# Side-chain substitutions in a minibinder against a Shimia dehydratase domain

The target was a FAS1-like dehydratase domain-containing protein from Shimia, possibly a single domain of it. Its site combined an exposed strand, an adjoining loop and a helical surface bearing hydrophobic and polar side chains.

Target sequence: MGIFDRSTEGHVTPPVEVTLERGAIAFFAETIGEADPVHLDADAAQAAGHPDVLAPATYAVVVGTFAGQKAARQDQPDLLTLINGDLRVLLHGTEAYDYHGPMYAGDTVSVQNEVTGFSDPKGGKLEIAHVTTRITHAERGPIVTATRGIIHRLG

Starting 67-residue binder: MRIEFESGIEDDVYYSVISDDVLLVIAPSLEALEKFEDKNGARIFMRVQLKDKDGEPYYEAILVKNN

Structure prediction before any mutation:
Amino acid sequence: MGIFDRSTEGHVTPPVEVTLERGAIAFFAETIGEADPVHLDADAAQAAGHPDVLAPATYAVVVGTFAGQKAARQDQPDLLTLINGDLRVLLHGTEAYDYHGPMYAGDTVSVQNEVTGFSDPKGGKLEIAHVTTRITHAERGPIVTATRGIIHRLG
Amino acid sequence: MRIEFESGIEDDVYYSVISDDVLLVIAPSLEALEKFEDKNGARIFMRVQLKDKDGEPYYEAILVKNN
């Protein structure tokens, strides 16, 4: 058996709410060089048919980071601690995002992690924790599904 | 739309390439994070201090490439 806490399989973390703020979206968009005013200015976004400033797709990582910070302030263990992950033996893992819909200034979204399973490839020389992170809107449903494989080198 | 992120390890910093301009990183120390920032021509946009299973600090950060 490996280092990960396999008893966490099926664990779903408490949801963490994040409210998207217009100024934060605009600041991020300016920082990454987004030129389209729908990410910067509410009037421009509304003229284009959006309810408010449109978050760039990459803003999902900012939402996830805010959620992690908020969870830590509530004394919730972060994902790596939950599964007994060991930074000293981590390899580069896998991460993929499925984008289902947009986020706007004024949205409140819920961020939640699920430990979906564990695997032991390469005859147990590697140990993988499979984790799904979901960003959801109460009315519009799924926004982002992030799938990660967190890998330990054991052999 | 599905996007798979390229990832890797550089000098003990684990990173995911979110876009041409954005990296998500996990670093074991501020020193490692700062070296990674300098070496890759990027700036810390946001940094969160977390605690590992032994209670030691580690850092998650969003880096944005310099223009």

All structures and changes in binding were computed, and none was checked by experiment. Each design was made from and compared with the reference, meaning the best design so far. Target residues are labelled as such; all others belong to the binder.

## 1. Lys53 and Val64

Asparagine replaced Lys53, which lay against target Asn84 and Asp86 near positively charged target Arg88, and histidine replaced Val64, which touched target Thr31 and Ile32. The design ranked lower. Asn53 hydrogen-bonded to target Thr81 and Asn84, but His64 lost target Ile32, possibly a costly hydrophobic contact to give up.

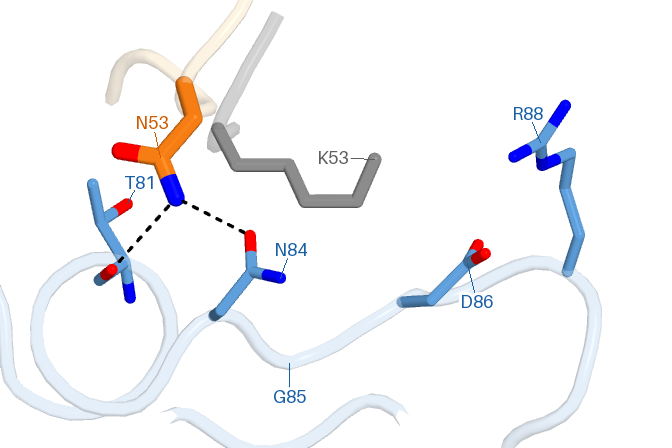
Asparagine (orange) in place of Lys53 (gray), with target Thr81, Asn84, Asp86 and Arg88 in blue. These views use one predicted model apiece and draw its polar contacts as dashes; the text follows the consensus of the predictions, so the two can differ.

## 2. Ile3 and Tyr58

Threonine replaced Ile3, which rested on target Tyr99, and serine replaced Tyr58, which hydrogen-bonded to target Asp78 and touched target Leu80 and Leu87. Predicted binding was weaker. Thr3 kept the backbone bond to target Tyr97, but both positions lost their side-chain contacts, suggesting that small polar residues covered too little hydrophobic surface.

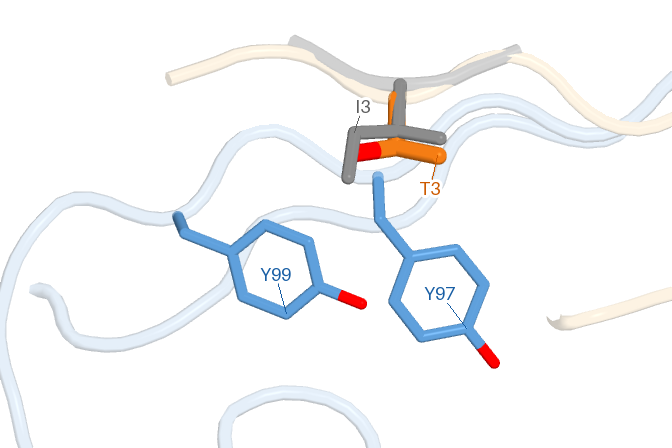
Threonine in place of Ile3, beside target Tyr97 and Tyr99.

## 3. Glu4, Ser7 and Leu24

This design had alanine in place of Glu4 (against target Ala96), valine in place of Ser7 (hydrogen-bonded to target Gly93) and isoleucine in place of Leu24 (grazing target Thr65 and Glu95). The set was predicted to be harmful. Val7 touched target Gly93 and Thr94 but lacked a hydroxyl, and Ala4 made only faint contact. These losses may have outweighed new salt bridges elsewhere.

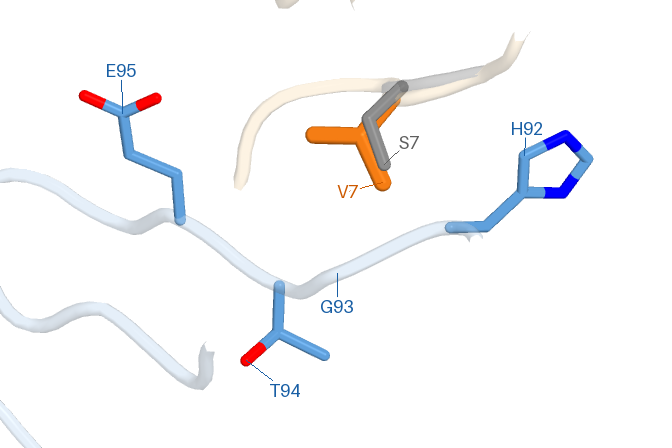
Valine in place of Ser7, beside target Gly93 and Thr94.

## 4. Leu24 and Phe45

Valine replaced the lightly engaged Leu24, and proline replaced Phe45, which nestled against target Phe27, Phe28 and Thr31. Predicted binding was far weaker. Val24 reached target Val61, while Pro45 retained only target Thr31. Lost aromatic packing was a likely cause, and proline may also have strained its strand.

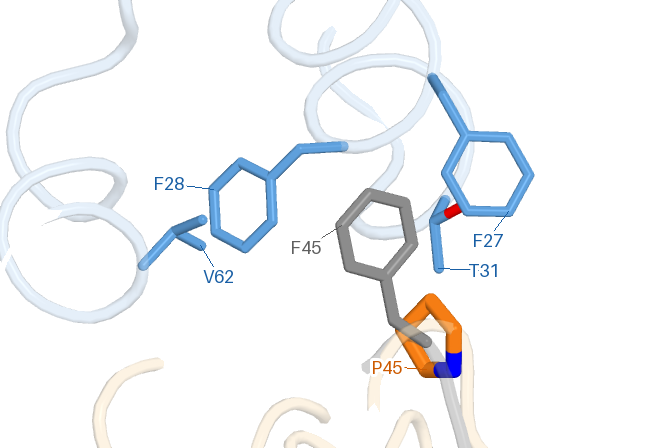
Proline in place of Phe45, facing target Phe27, Phe28 and Thr31.

## 5. Val22 and Arg43

Phenylalanine replaced Val22, which touched target Ile32, and leucine replaced Arg43, which brushed target Thr31. The design ranked lower. Phe22 added target Phe28 and Leu43 made no lasting contact, while Phe45 lost target Thr31 and Val64 lost target Ile32. The new ring may have crowded its neighbours.

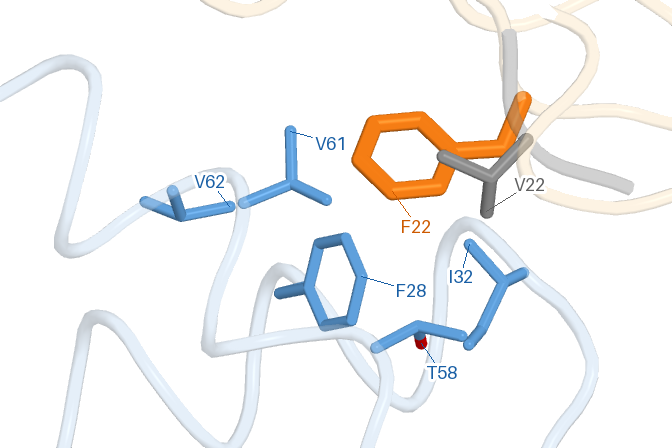
Phenylalanine in place of Val22, near target Phe28 and Ile32.

## 6. Ser19 and Met46

Asparagine replaced Ser19, which grazed target Thr58, and histidine replaced Met46, which lay on target Thr65 and Phe66. The pair was predicted to be damaging. Asn19 settled against target Thr58, and His46 added a hydrogen bond to target Gln69. However, Phe45 lost target Thr31 and Glu60 its bond to target Thr65, suggesting a poorer fit against the helices.

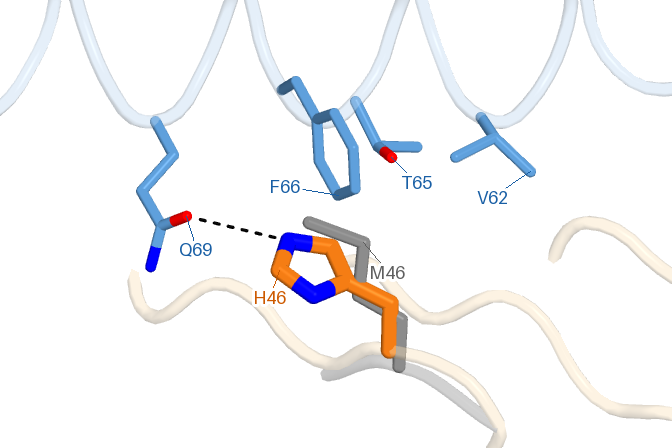
Histidine in place of Met46, facing target Thr65, Phe66 and Gln69.

## 7. Leu24 and Lys53

Serine replaced Leu24, scarcely in contact with the target, and glutamine replaced Lys53, beside target Asn84 and Asp86. The pair was predicted to be tolerated, without gain. Ser24 only grazed target Val61, and Gln53 hydrogen-bonded to the backbone of target Gly85. Neither original side chain appeared essential.

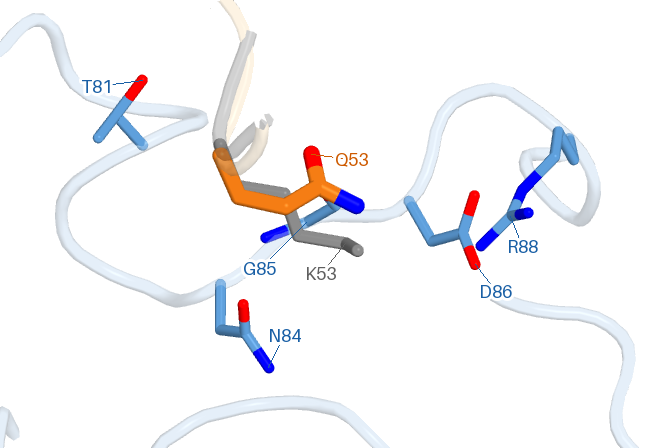
Glutamine in place of Lys53, near target Asn84, Gly85 and Asp86.

## 8. Met1 and Asp52

Lysine replaced Met1, whose backbone paired with target Tyr99, and asparagine replaced Asp52, which brushed target Thr81. Predicted binding was essentially unchanged. Both contacts persisted, probably because neither depended much on the side chain.

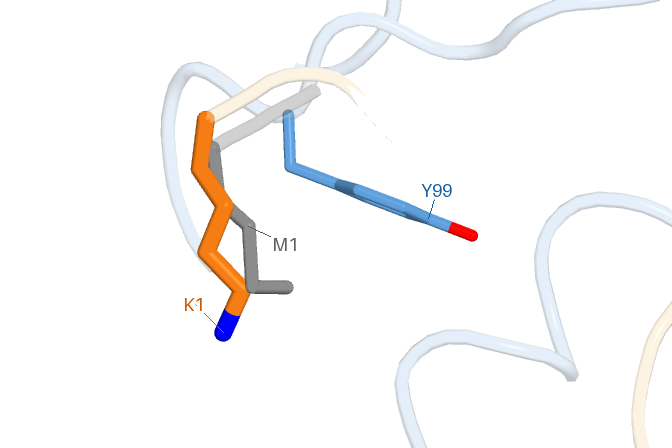
Lysine in place of Met1, beside target Tyr99.

## 9. Phe5 and Leu50

Tryptophan replaced Phe5, which lay over target Glu95 and Tyr97, and tyrosine replaced Leu50, which touched target Asp78. The design ranked about level with the reference. Trp5 kept the same partners, and Tyr50 additionally reached target Gly68 and Ala72. The contacts did not explain why broader coverage brought no gain.

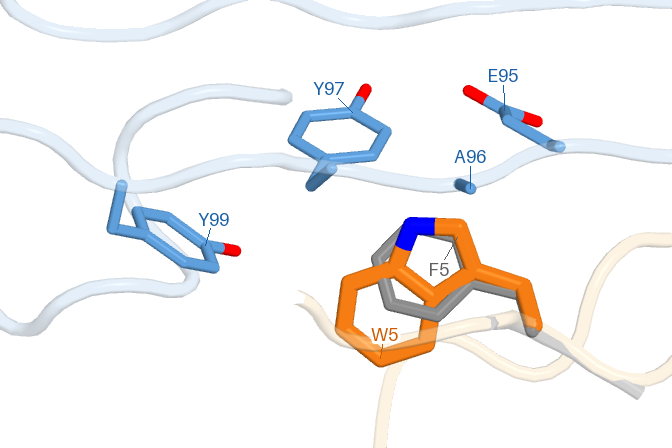
Tryptophan in place of Phe5, over target Glu95 and Tyr97.

## 10. Met1 and Asp21

Glycine replaced Met1, paired with target Tyr99, and lysine replaced Asp21, a loop residue grazing target Ile32. The combination was predicted to be helpful and became the reference. Gly1 kept the backbone bond, Lys21 leaned on target Ile32, and Asp54 formed a salt bridge with target Arg88. Lysine's hydrocarbon stem may have suited isoleucine better than a carboxylate did, although neither substitution was tested alone.

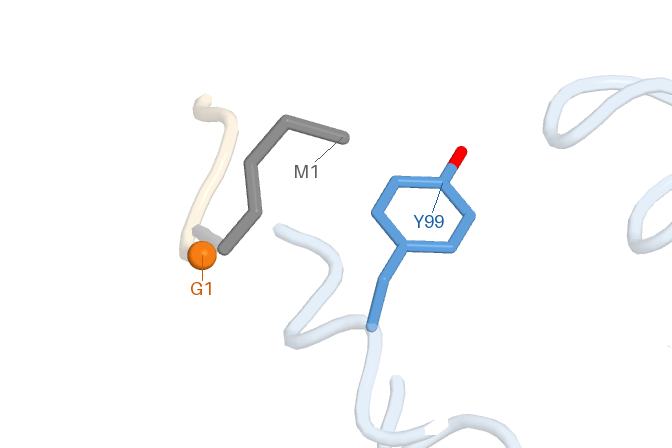
Glycine in place of Met1, beside target Tyr99.

## 11. Ile18 and Val22

Glutamate replaced Ile18, which touched target Thr58 and Val61, and glutamine replaced Val22, now loosely contacting target Phe28, Ile32 and Val61. Predicted binding was weaker. Gln22 hydrogen-bonded to target Thr58, but Glu18 lost that residue and sat near target Glu95. Charge repulsion and burial of polar groups were plausible costs.

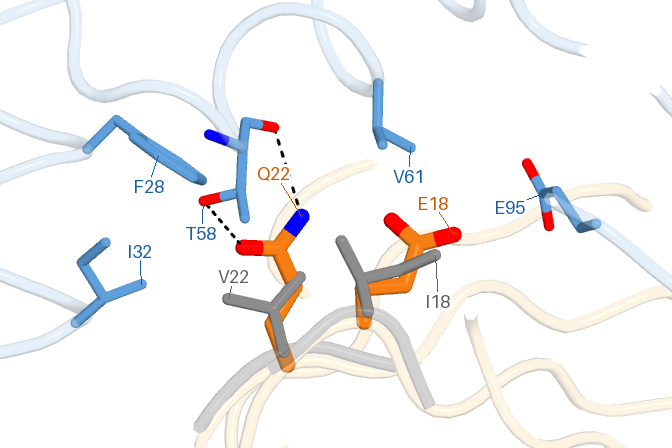
Glutamine in place of Val22 and glutamate in place of Ile18, near target Phe28, Thr58, Val61 and Glu95.

## 12. Arg43 and Glu60

Lysine replaced Arg43, which brushed target Thr31, and glycine replaced Glu60, which hydrogen-bonded to target Thr65. The substitutions were predicted to be harmless but were not carried forward. Neither new residue held a contact, implying that the hydrogen bond contributed little.

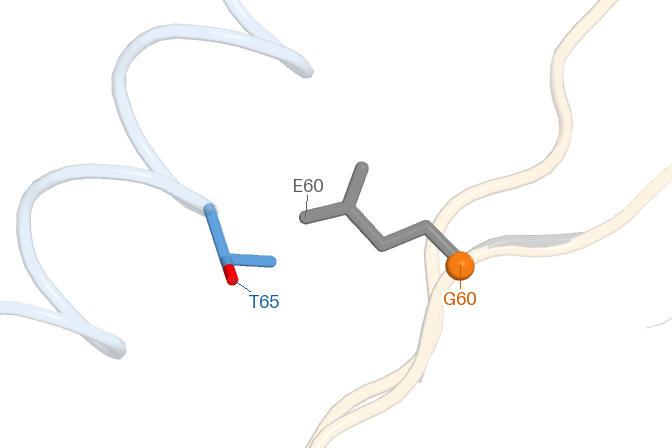
Glycine in place of Glu60, opposite target Thr65.

## 13. Leu24, Met46 and Lys53

This design had phenylalanine in place of the lightly engaged Leu24, proline in place of Met46 (on target Thr65 and Phe66) and serine in place of Lys53 (along target Asn84 to Asp86). It ranked lower. Phe24 reached target Val61 and Ser53 bonded to target Asn84, but Pro46 disengaged and the Asp54 salt bridge disappeared. Proline, lacking an amide hydrogen, may also have disturbed its strand.

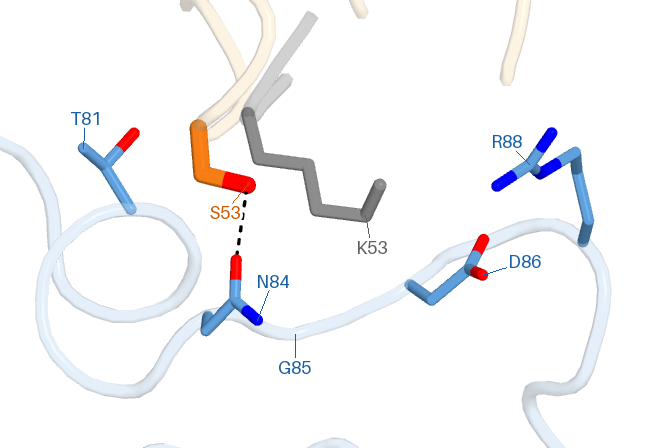
Serine in place of Lys53, near target Asn84, Asp86 and Arg88.

## 14. Glu4, Ser7 and Ile9

Leucine replaced Glu4 (against target Ala96), and histidines replaced Ser7 (bonded to target Gly93) and Ile9 (on target Leu91 and His92). The set was predicted to be severely damaging. Leu4 kept its partner and His7 gained contacts, but His9 merely brushed target Leu90, and the Asp54 salt bridge was lost. Missing hydrophobic packing at position 9, or crowding at 7, could have been responsible.

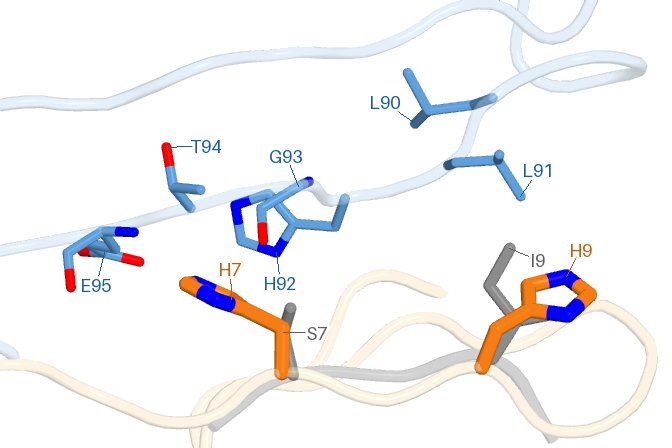
Histidines in place of Ser7 and Ile9, along target Leu90 to Glu95.

## 15. Tyr14, Glu60 and Ile62

Aspartate replaced Tyr14 (contacting target Leu91, His92 and Gly93), glutamine replaced Glu60 (bonded to target Thr65), and valine replaced Ile62 (on target Val61, Val62 and Thr65). Predicted binding was similar, and the reference stood. Asp14 largely withdrew, Gln60 kept the bond, and the new valine still met both target valines. The tyrosine thus seemed dispensable.

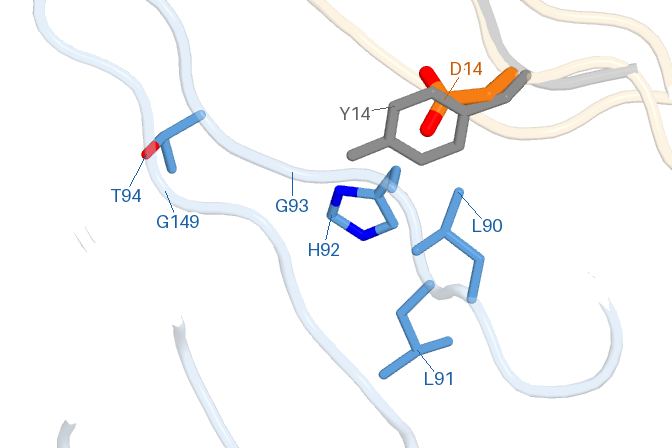
Aspartate in place of Tyr14, near target Leu90 to Gly93.

## 16. Phe45 and Glu60

Serine replaced Phe45, the partner of target Phe27, Phe28 and Thr31, and asparagine replaced Glu60, bonded to target Thr65. The design ranked far lower. Neither new residue kept a stable contact. Because position 60 had tolerated even glycine, loss of the aromatic ring was the likelier cause, consistent with design 4.

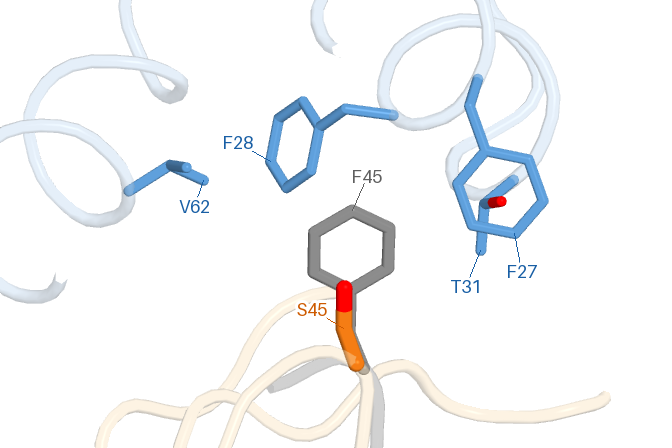
Serine in place of Phe45, facing target Phe27, Phe28 and Thr31.

## 17. Phe5, Tyr14 and Met46

Valine replaced Phe5 (over target Glu95 and Tyr97), and leucines replaced Tyr14 (beside target Leu91 to Gly93) and Met46 (on target Thr65 and Phe66). The set was predicted to be advantageous and became the reference. Val5 and Leu46 preserved the old contacts, Leu14 met target Leu90, and Ile18 reached target Tyr97, although Gly1 lost its backbone bond. Compact aliphatic groups may have fitted more closely, but their contributions could not be separated.

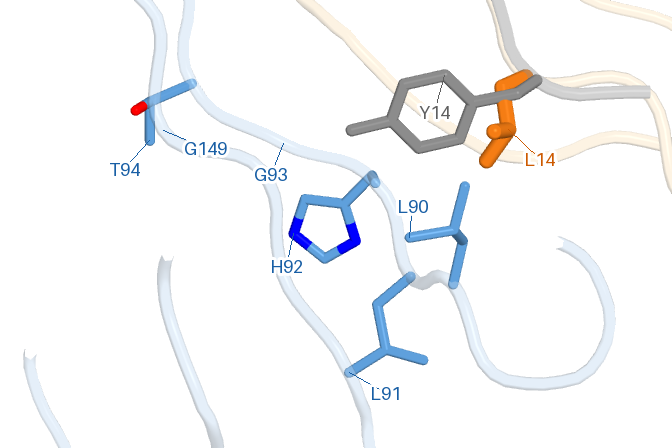
Leucine in place of Tyr14, near target Leu90, Leu91 and His92.

## 18. Ser7 and Leu50

Threonine replaced Ser7, bonded to the backbone of target Gly93, and tyrosine replaced Leu50, now only skimming target Gly68, Ala72 and Asp78. Predicted binding was stronger, and both were retained. Thr7 kept the bond while packing against target His92 and Gly93, and Tyr50 firmed up leucine's loose contacts. Either could have helped, though Tyr50 had brought no gain alongside Trp5.

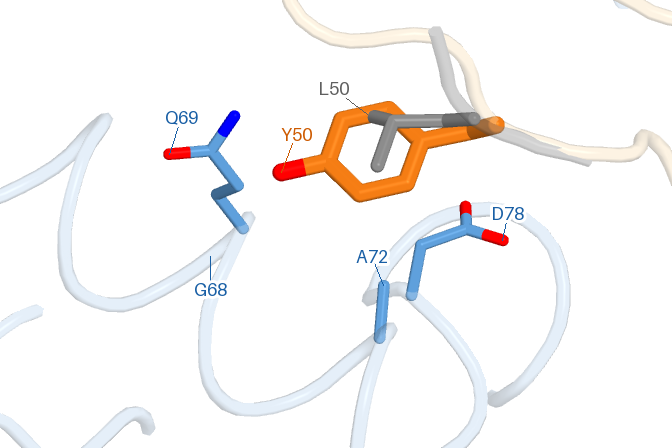
Tyrosine in place of Leu50, facing target Gly68, Ala72 and Asp78.

## The final design and the target's preferences

Design 18 was the best overall and ranked far higher than the start. It carried the new residues Gly1, Val5, Thr7, Leu14, Lys21, Leu46 and Tyr50.

Final sequence: GRIEVETGIEDDVLYSVISDKVLLVIAPSLEALEKFEDKNGARIFLRVQYKDKDGEPYYEAILVKNN

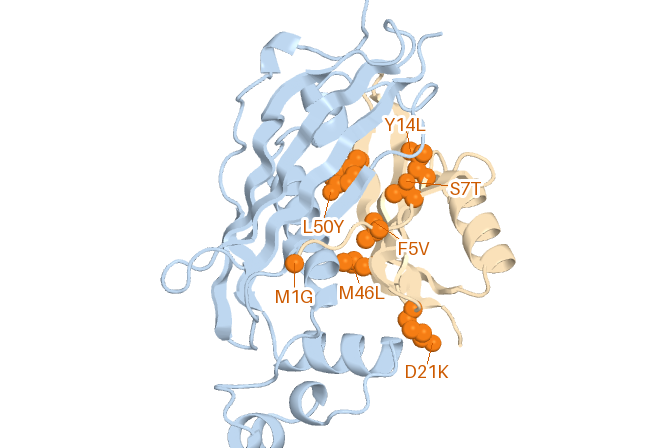
The final complex, with the target pale blue, the binder pale orange and the substituted side chains as orange spheres.

The predictions most clearly favored phenylalanine at binder position 45, against target Phe27 and Phe28. Across the helices they favored aliphatic residues at 18, 22, 46, 62 and 64, with lysine at 21 and tyrosine at 50. Along the target's strand and loop, they favored backbone pairing and hydrophobic side chains at 3 and 5, a small hydroxyl-bearing residue at 7, aliphatic residues at 9 and 14, and tyrosine at 58. Positions 1 and 60 were permissive.

Because substitutions always came in groups, these preferences remained inferences. The predictions argued against removing the ring at 45, proline at 45 or 46, small polar residues at 3 and 58, bulky rings at 7 or 22, histidine at hydrophobic contacts, and negative charge at 18 near target Glu95.